Nanobody replacements against a Mesorhizobium DUF3303 protein

The site on the DUF3303 domain-containing protein from Mesorhizobium posed a mixed chemical problem. Acidic side chains, arginines and hydrophobic groups lay close together across helix, strand and loop, and a nanobody had to accommodate them all. All structures and binding outcomes here came from a model, and none was measured.

Target sequence: MLFFVIEDFRGCDRKEIYRRFRDRGRLKPDQLIVHHSWIAGDMSRCFLLVEADDVTLLQRWVIEWADLVEFEIVPVATSKDMVAALAGHL

Starting nanobody: QVQLVESGGGSVQAGGSLRLSCAASGYTFSELKIAWFRQAPGKGDERVAVIVIENGRTNYADSVKGRFTISQDNAKNTVYLQMNSLKPEDTALYYCASKSLKSLTRRYSNWGQGTQVTVSS

Predicted structure:
Amino acid sequence: MLFFVIEDFRGCDRKEIYRRFRDRGRLKPDQLIVHHSWIAGDMSRCFLLVEADDVTLLQRWVIEWADLVEFEIVPVATSKDMVAALAGHL
Amino acid sequence: QVQLVESGGGSVQAGGSLRLSCAASGYTFSELKIAWFRQAPGKGDERVAVIVIENGRTNYADSVKGRFTISQDNAKNTVYLQMNSLKPEDTALYYCASKSLKSLTRRYSNWGQGTQVTVSS
């Protein structure tokens, strides 16, 4: 499954986020795949496309960062895959 | 459904201390992220302290580091904010909010009514 993850740093200690990442890495399960990561131009947010077999892998990641970061997690599919899934139902 | 009840607000002279309490009910306490926010007149909301109940990790706004301490009492399903060395700029409505770590949204789903803290010089 694909997920779009928004990490919101507004009102958070951004230096501590960087320090934890530098010292301990992303702190994610190995089975949670990060395909892409983008930093907003104002550095207020990070946007990630990730893949996991189920949402519990994301929860294991979230718990390591929840003291520093506000998360939003949106399950997604490509437009092509969504159209294919709706074939015969339209 | 989580319900949050704050207590412990009041008036204190600068340099004084107060302890705020946030009692949670209705959900498994261990699944929660609980934060204290404050709103001063003419200013936006500020998240001053946060605790992740399951692992005890905490974080603080720079404005309160070294002066405020967030803690938990799991037997009482309660989070505390110990506020020391209070300054007039700490005067605000303080309120707690909670979010399940299982939630996919960034929004805190439950909010207390708030407790006023007033620090006089």

Numbering ran sequentially along each chain, without an antibody scheme. Every replacement was in the nanobody, and each mutant was compared with the parent sequence, the best design up to that point.

1. Leu101→Arg and Arg106→His, both in CDR3, gave a large predicted loss. Leu101 had packed against target Ile63, while Arg106 had formed a salt bridge with target Asp8 and a backbone hydrogen bond with target Phe71. The mutant had no reliable pose. Charge beside a hydrophobic residue, or a mostly neutral histidine facing an acid, could have been responsible.

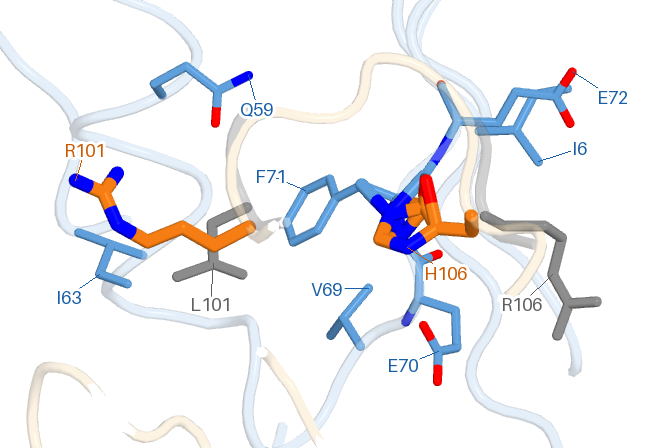
Arg106→His and Leu101→Arg near target Ile63, Glu70 and Phe71, with old side chains gray, new ones orange and target residues blue. These views use one predicted model apiece and draw its polar contacts as dashes; the discussion ignores those that don't recur across predictions.

2. With Arg57→Tyr, Leu101→Phe and Arg106→Lys, predicted binding was much weaker. Arg57 in CDR2 had paired with target Glu64 and bonded to its backbone, though it also sat near the like charges of target Arg20 and Arg24. The model could not place this mutant confidently, leaving the three effects unresolved.

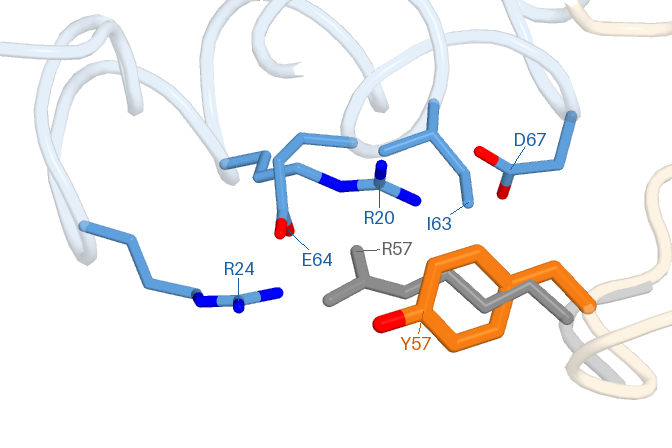
Arg57→Tyr beside target Arg20, Arg24, Glu64 and Asp67.

3. Lys33→Arg and Arg57→Ile made the modelled interface deteriorate sharply. Lys33 in CDR1 had bridged to target Glu70 and hydrogen-bonded to the backbone of target Ala66 and Val69. No dependable pose emerged. Arginine preserved the charge, but its broad, flat tip may have fitted those partners poorly.

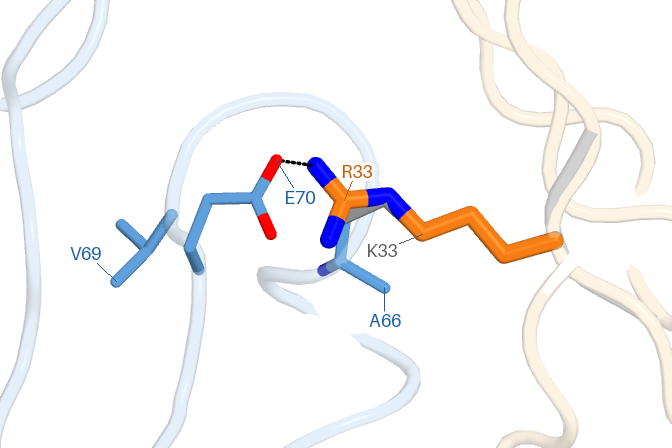
Lys33→Arg beside target Ala66, Val69 and Glu70.

4. Lys33→Ser with Arg57→Tyr produced a large predicted loss. The binding geometry was uncertain, but the pair removed the positive charges that had met target Glu70 and Glu64, and serine was probably too short to reach lysine's backbone partners.

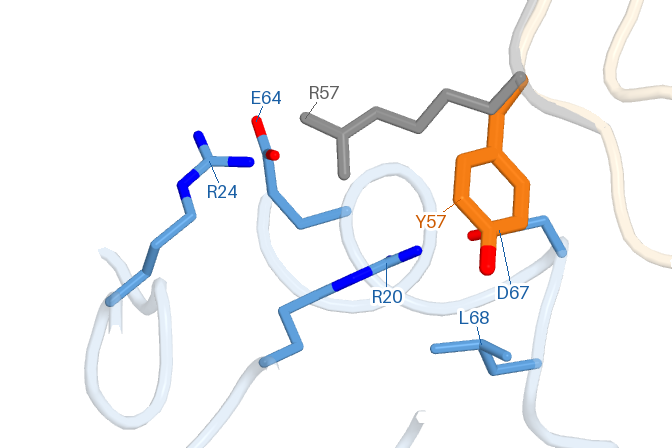
Arg57→Tyr near target Arg20, Glu64 and Asp67, with the mutant overlaid on the parent's pose.

5. For Lys102→Arg, Leu104→Val and Thr105→His, all in CDR3, predicted binding was weaker. Lys102 and Thr105 had only grazed the target, whereas Leu104 had rested on target Ile73 and Pro75 and bonded backbone to backbone with Ile73. Valine may have covered that patch less well, though there was no trustworthy pose to check.

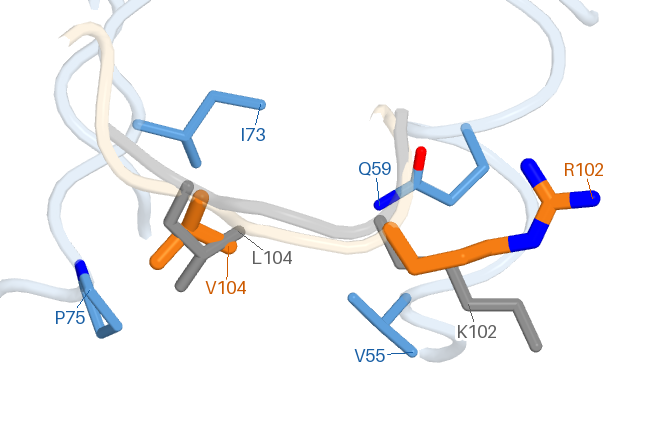
Leu104→Val and Lys102→Arg near target Val55, Gln59, Ile73 and Pro75.

6. After Leu101→Phe and Arg106→Asp, the modelled interface deteriorated greatly. The complex was poorly defined. Aspartate reversed the charge that had paired with target Asp8, so repulsion was plausible, but its effect could not be separated from the larger ring at 101.

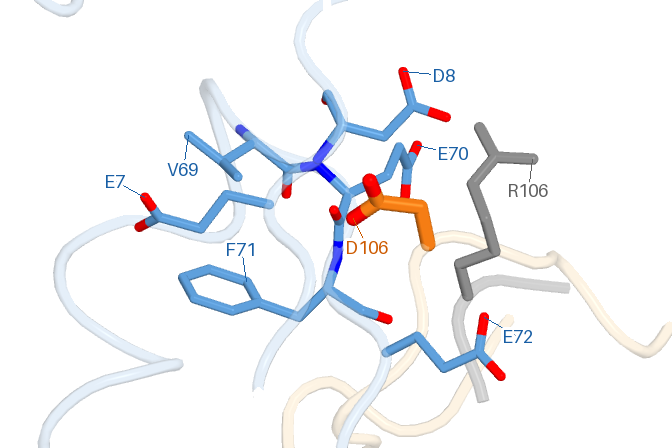
Arg106→Asp near target Asp8, Glu70 and Glu72, with the mutant superimposed on the parent's pose.

7. Lys33→Tyr, Val52→Ile and Thr58→Leu brought a large predicted loss. In CDR2, Val52 had lain against target Ala66 and Asp67, and Thr58 had just brushed Asp67. No convincing arrangement was found. Tyrosine could not supply the salt bridge to target Glu70, and the added bulk may have crowded the helix.

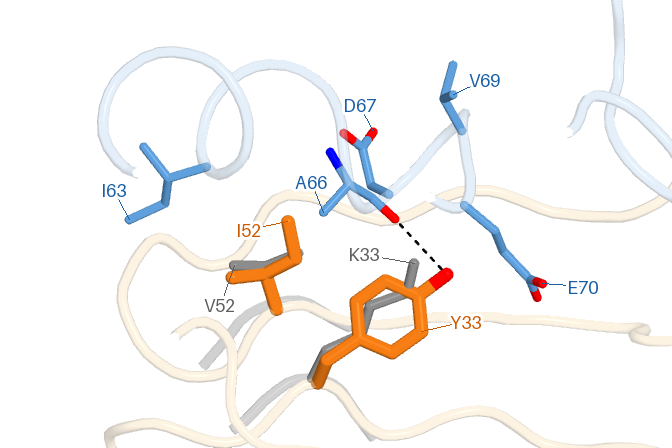
Lys33→Tyr and Val52→Ile beside target Ala66, Asp67 and Glu70.

8. Arg57→Tyr, Leu104→Thr and Tyr108→Arg left predicted binding far weaker. Tyr108 in CDR3 had both hydrogen-bonded to and leaned on target Glu70. Arginine offered that acid an opposite charge, yet the mutant had no settled pose. Threonine's smaller, more polar side chain at 104 was one possible cause.

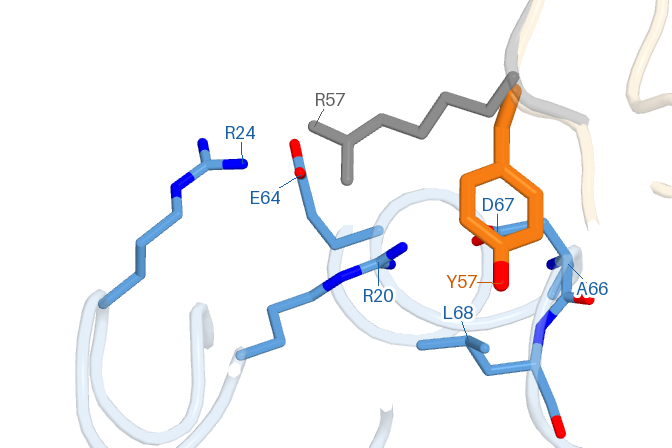
Arg57→Tyr near target Arg24, Glu64 and Asp67, with the mutant laid over the parent's pose.

9. Thr58→Ser, Leu104→Phe and Arg106→Lys gave a predicted gain. Phe104 kept leucine's contacts and also reached target Phe3 and Val55, suggesting that the ring covered the hydrophobic patch more fully. Lys106 retained the salt bridge to target Asp8, although near target Arg10, and Ser58 stayed peripheral. Arg57 lost its bond to the target Glu64 backbone. All three replacements entered the parent sequence.

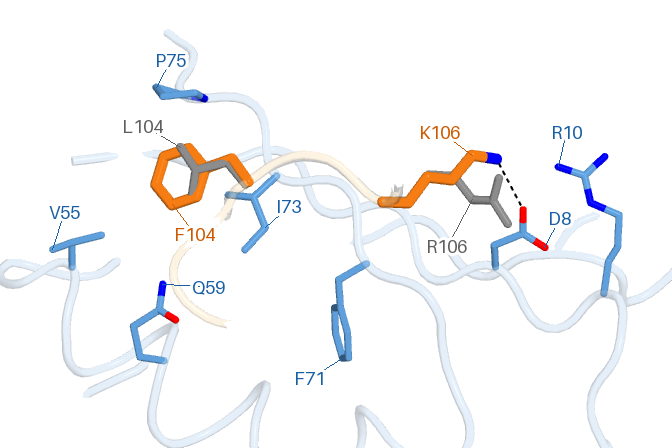
Leu104→Phe and Arg106→Lys among target Asp8, Arg10, Val55, Ile73 and Pro75.

10. With Arg57→Tyr and Ser58→Ala, predicted binding was essentially unchanged. Tyr57 gave up the salt bridge to target Glu64 but hydrogen-bonded to target Glu64 and Arg24 and lay against Arg20. Ala58 hardly met the target. The lost attraction and relieved repulsion may have balanced, and the parent sequence was kept.

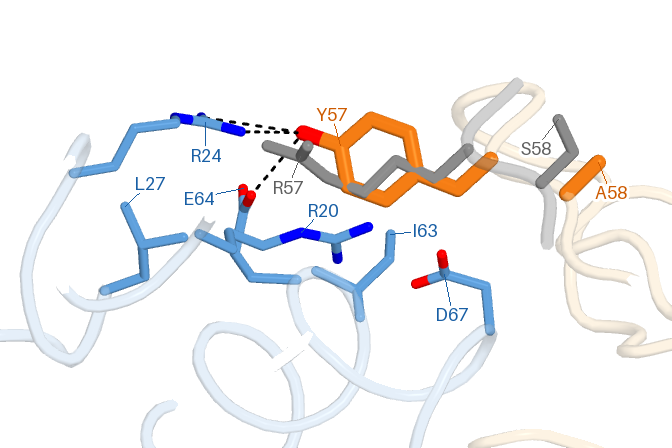
Arg57→Tyr and Ser58→Ala near target Arg20, Arg24, Glu64 and Asp67.

11. Asn55→Phe, Arg57→Ile and Lys106→Asn caused the modelled interface to deteriorate severely. Asn55 in CDR2 had hydrogen-bonded to the backbone of target Ile63, which a phenyl ring could not do, and Asn106 had no charge for target Asp8. Either could have mattered, but the pose was too uncertain to tell.

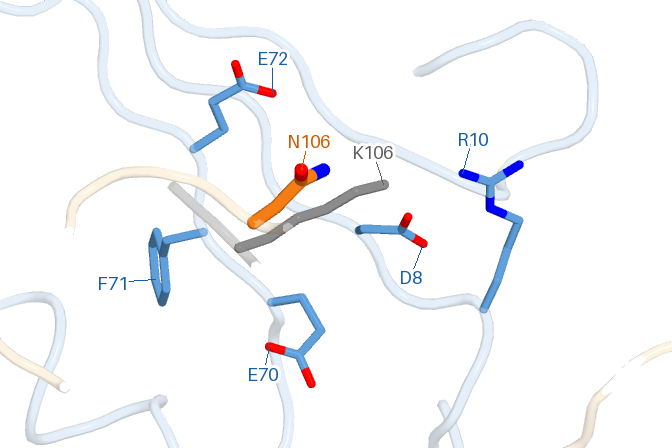
Lys106→Asn beside target Asp8, Arg10 and Glu70.

12. Glu54→Gly, Leu101→Ala and Phe104→Thr led to a large predicted loss. The original side chains had touched target Ile63, Ala66 and the patch around Ile73, respectively. Shrinking all three probably removed too much buried surface, although the model offered no firm placement.

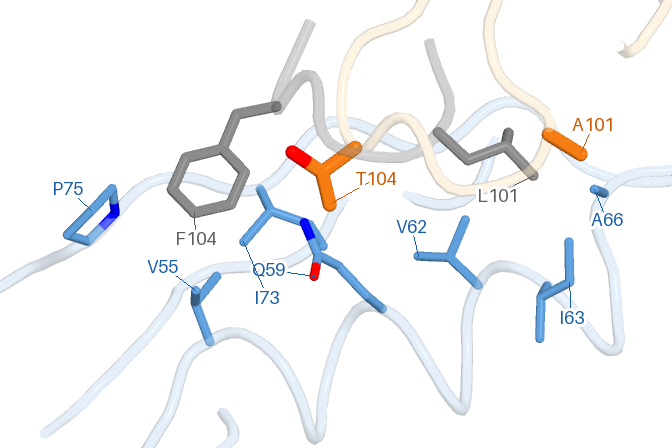
Phe104→Thr and Leu101→Ala near target Ile63, Ala66, Ile73 and Pro75.

13. For Arg57→Lys, Asn59→Asp and Phe104→Tyr, predicted binding was much weaker. Asn59 had sat against target Asp67 and Leu68, so aspartate risked acid facing acid. Tyrosine also brought a hydroxyl to the hydrophobic patch. Without a credible pose, both explanations remained conjecture.

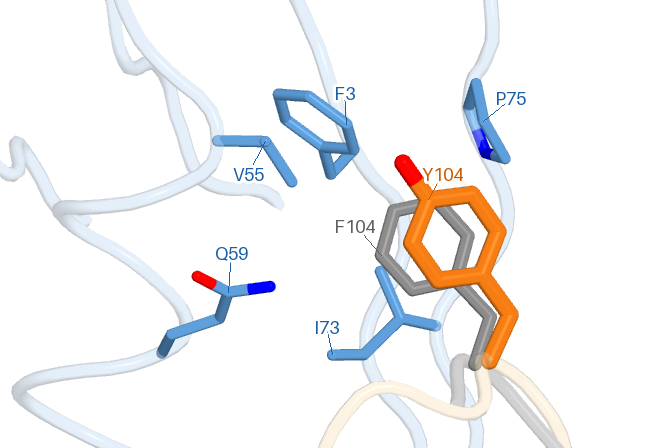
Phe104→Tyr among target Phe3, Val55, Ile73 and Pro75.

14. Lys33→Arg, Glu54→Asp and Ser58→Thr resulted in a large predicted loss. Arg33 kept the salt bridge to target Glu70 but lost the backbone bonds to target Ala66 and Val69, suggesting that charge alone was insufficient there. Asp54 scarcely reached target Ile63, and Thr58 remained marginal. Lys106 lost its bond to target Phe71, and new backbone bonds from nanobody Arg47 and Lys99 apparently did not compensate.

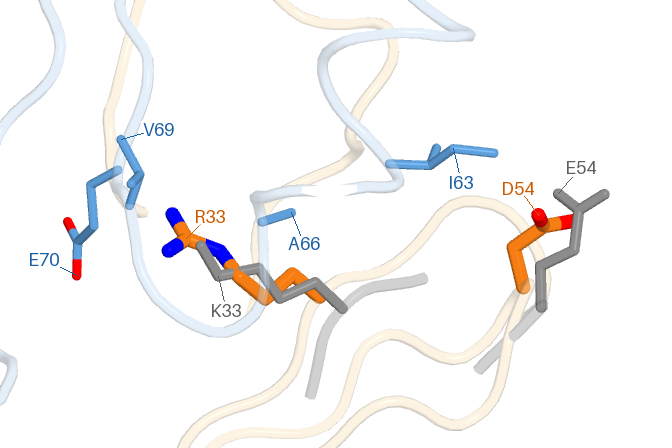
Lys33→Arg and Glu54→Asp beside target Ile63, Ala66, Val69 and Glu70.

15. With Arg57→Leu and Arg107→Gly, the modelled interface improved. Leu57 still lay against target Glu64 and Asp67, giving up the salt bridge but no longer setting positive charge near target Arg20 and Arg24. Position 107 in CDR3 went from no stable contact to grazing target Glu70. Lys99 gained a bond to the target Phe71 backbone, while Lys33, Lys106 and Tyr108 each lost a hydrogen bond, so the contacts explained the gain only partly. Both replacements were carried forward.

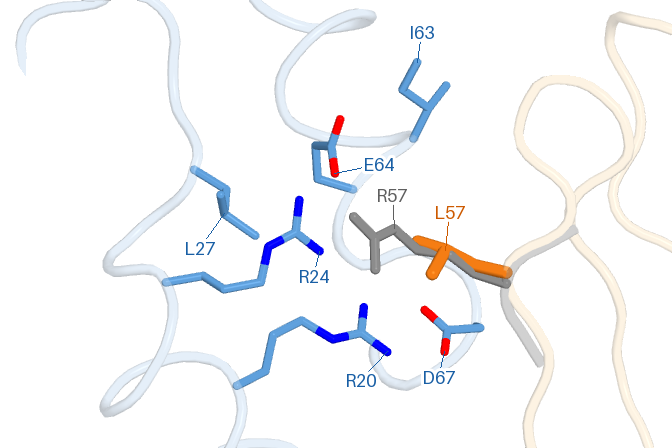
Arg57→Leu beside target Arg20, Arg24, Glu64 and Asp67.

16. Ser30→Gly, Glu54→Ile and Leu101→Phe made predicted binding stronger. Ile54 kept the contact with target Ile63, offering it a hydrocarbon partner instead of an acid. Leu101 had by then been touching target Val62 and Ala66 and hydrogen-bonding to Gln59; Phe101 instead lay against Gln59 and Ile63. Position 30 in CDR1 made no lasting contact either way. Better cover of Ile63 was a plausible reason, though Phe101 had also appeared in mutants 2 and 6, which fared badly. This became the parent sequence.

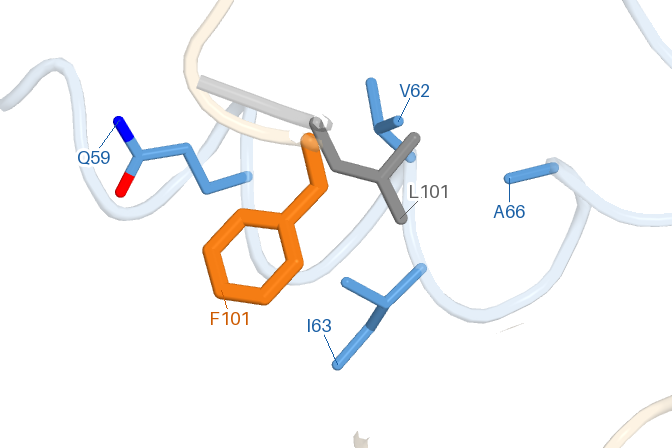
Leu101→Phe beside target Gln59, Val62, Ile63 and Ala66.

17. After Asn55→Arg, Phe104→Leu and Lys106→Arg, the modelled interface deteriorated sharply. Arg55 exchanged the bond to the target Ile63 backbone for a salt bridge with target Glu64. Leu104 held target Ile73 but lost Phe3 and Pro75, and Arg106 still paired with target Asp8 but no longer packed against it or Glu72. The added salt bridge apparently could not offset the looser fit, and the parent sequence stood.

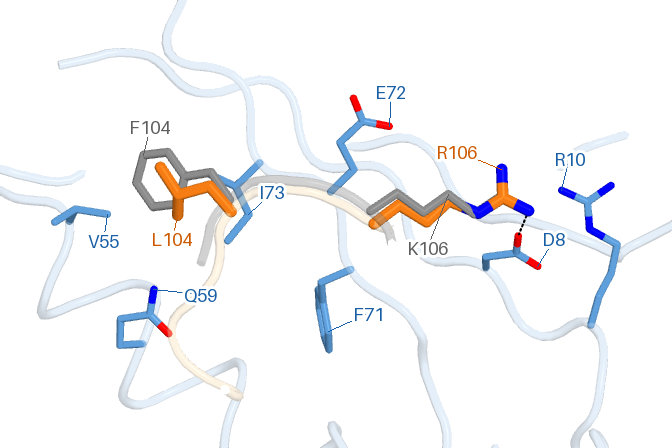
Phe104→Leu and Lys106→Arg near target Asp8, Arg10, Val55 and Ile73.

Mutant 16 was the best design overall, carrying Ser30→Gly, Glu54→Ile, Arg57→Leu, Thr58→Ser, Leu101→Phe, Leu104→Phe, Arg106→Lys and Arg107→Gly. Its predicted binding was far stronger than the starting nanobody's, although the modelled interface was only moderately certain.

Final nanobody: QVQLVESGGGSVQAGGSLRLSCAASGYTFGELKIAWFRQAPGKGDERVAVIVIINGLSNYADSVKGRFTISQDNAKNTVYLQMNSLKPEDTALYYCASKSFKSFTKGYSNWGQGTQVTVSS

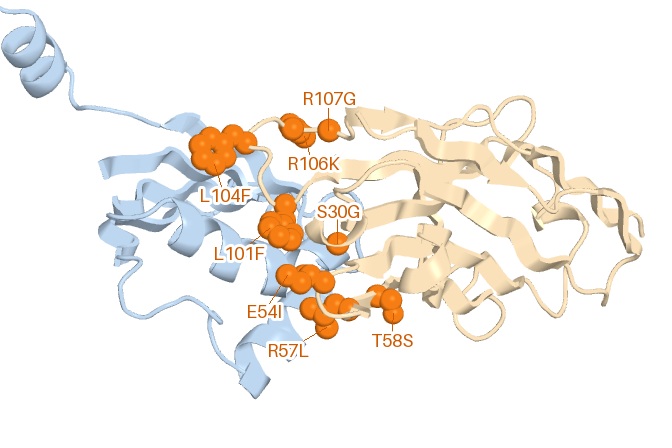
The final complex, with the target pale blue, the nanobody pale orange and side chains differing from the start as orange spheres.

Because replacements came in groups, these preferences remained inferences. The predictions favored hydrophobic cover in two places: Phe104 over target Phe3, Ile73 and Pro75, and Ile54 with Phe101 around target Ile63. They favored Lys33 for target Glu70 and the neighboring backbone, supported by framework Arg47 and by Tyr108, and a positive side chain at 106 for target Asp8. Neutral Asn55 and Asn59 suited the target Ile63 backbone and Asp67, respectively. Position 57, between an acid and two arginines, did not need a charge, and the best design had leucine there. Changes to avoid, on these predictions, were replacing Lys33 or Asn55, putting small or polar side chains at 104, removing the positive charge at 106, and placing an acid at 59.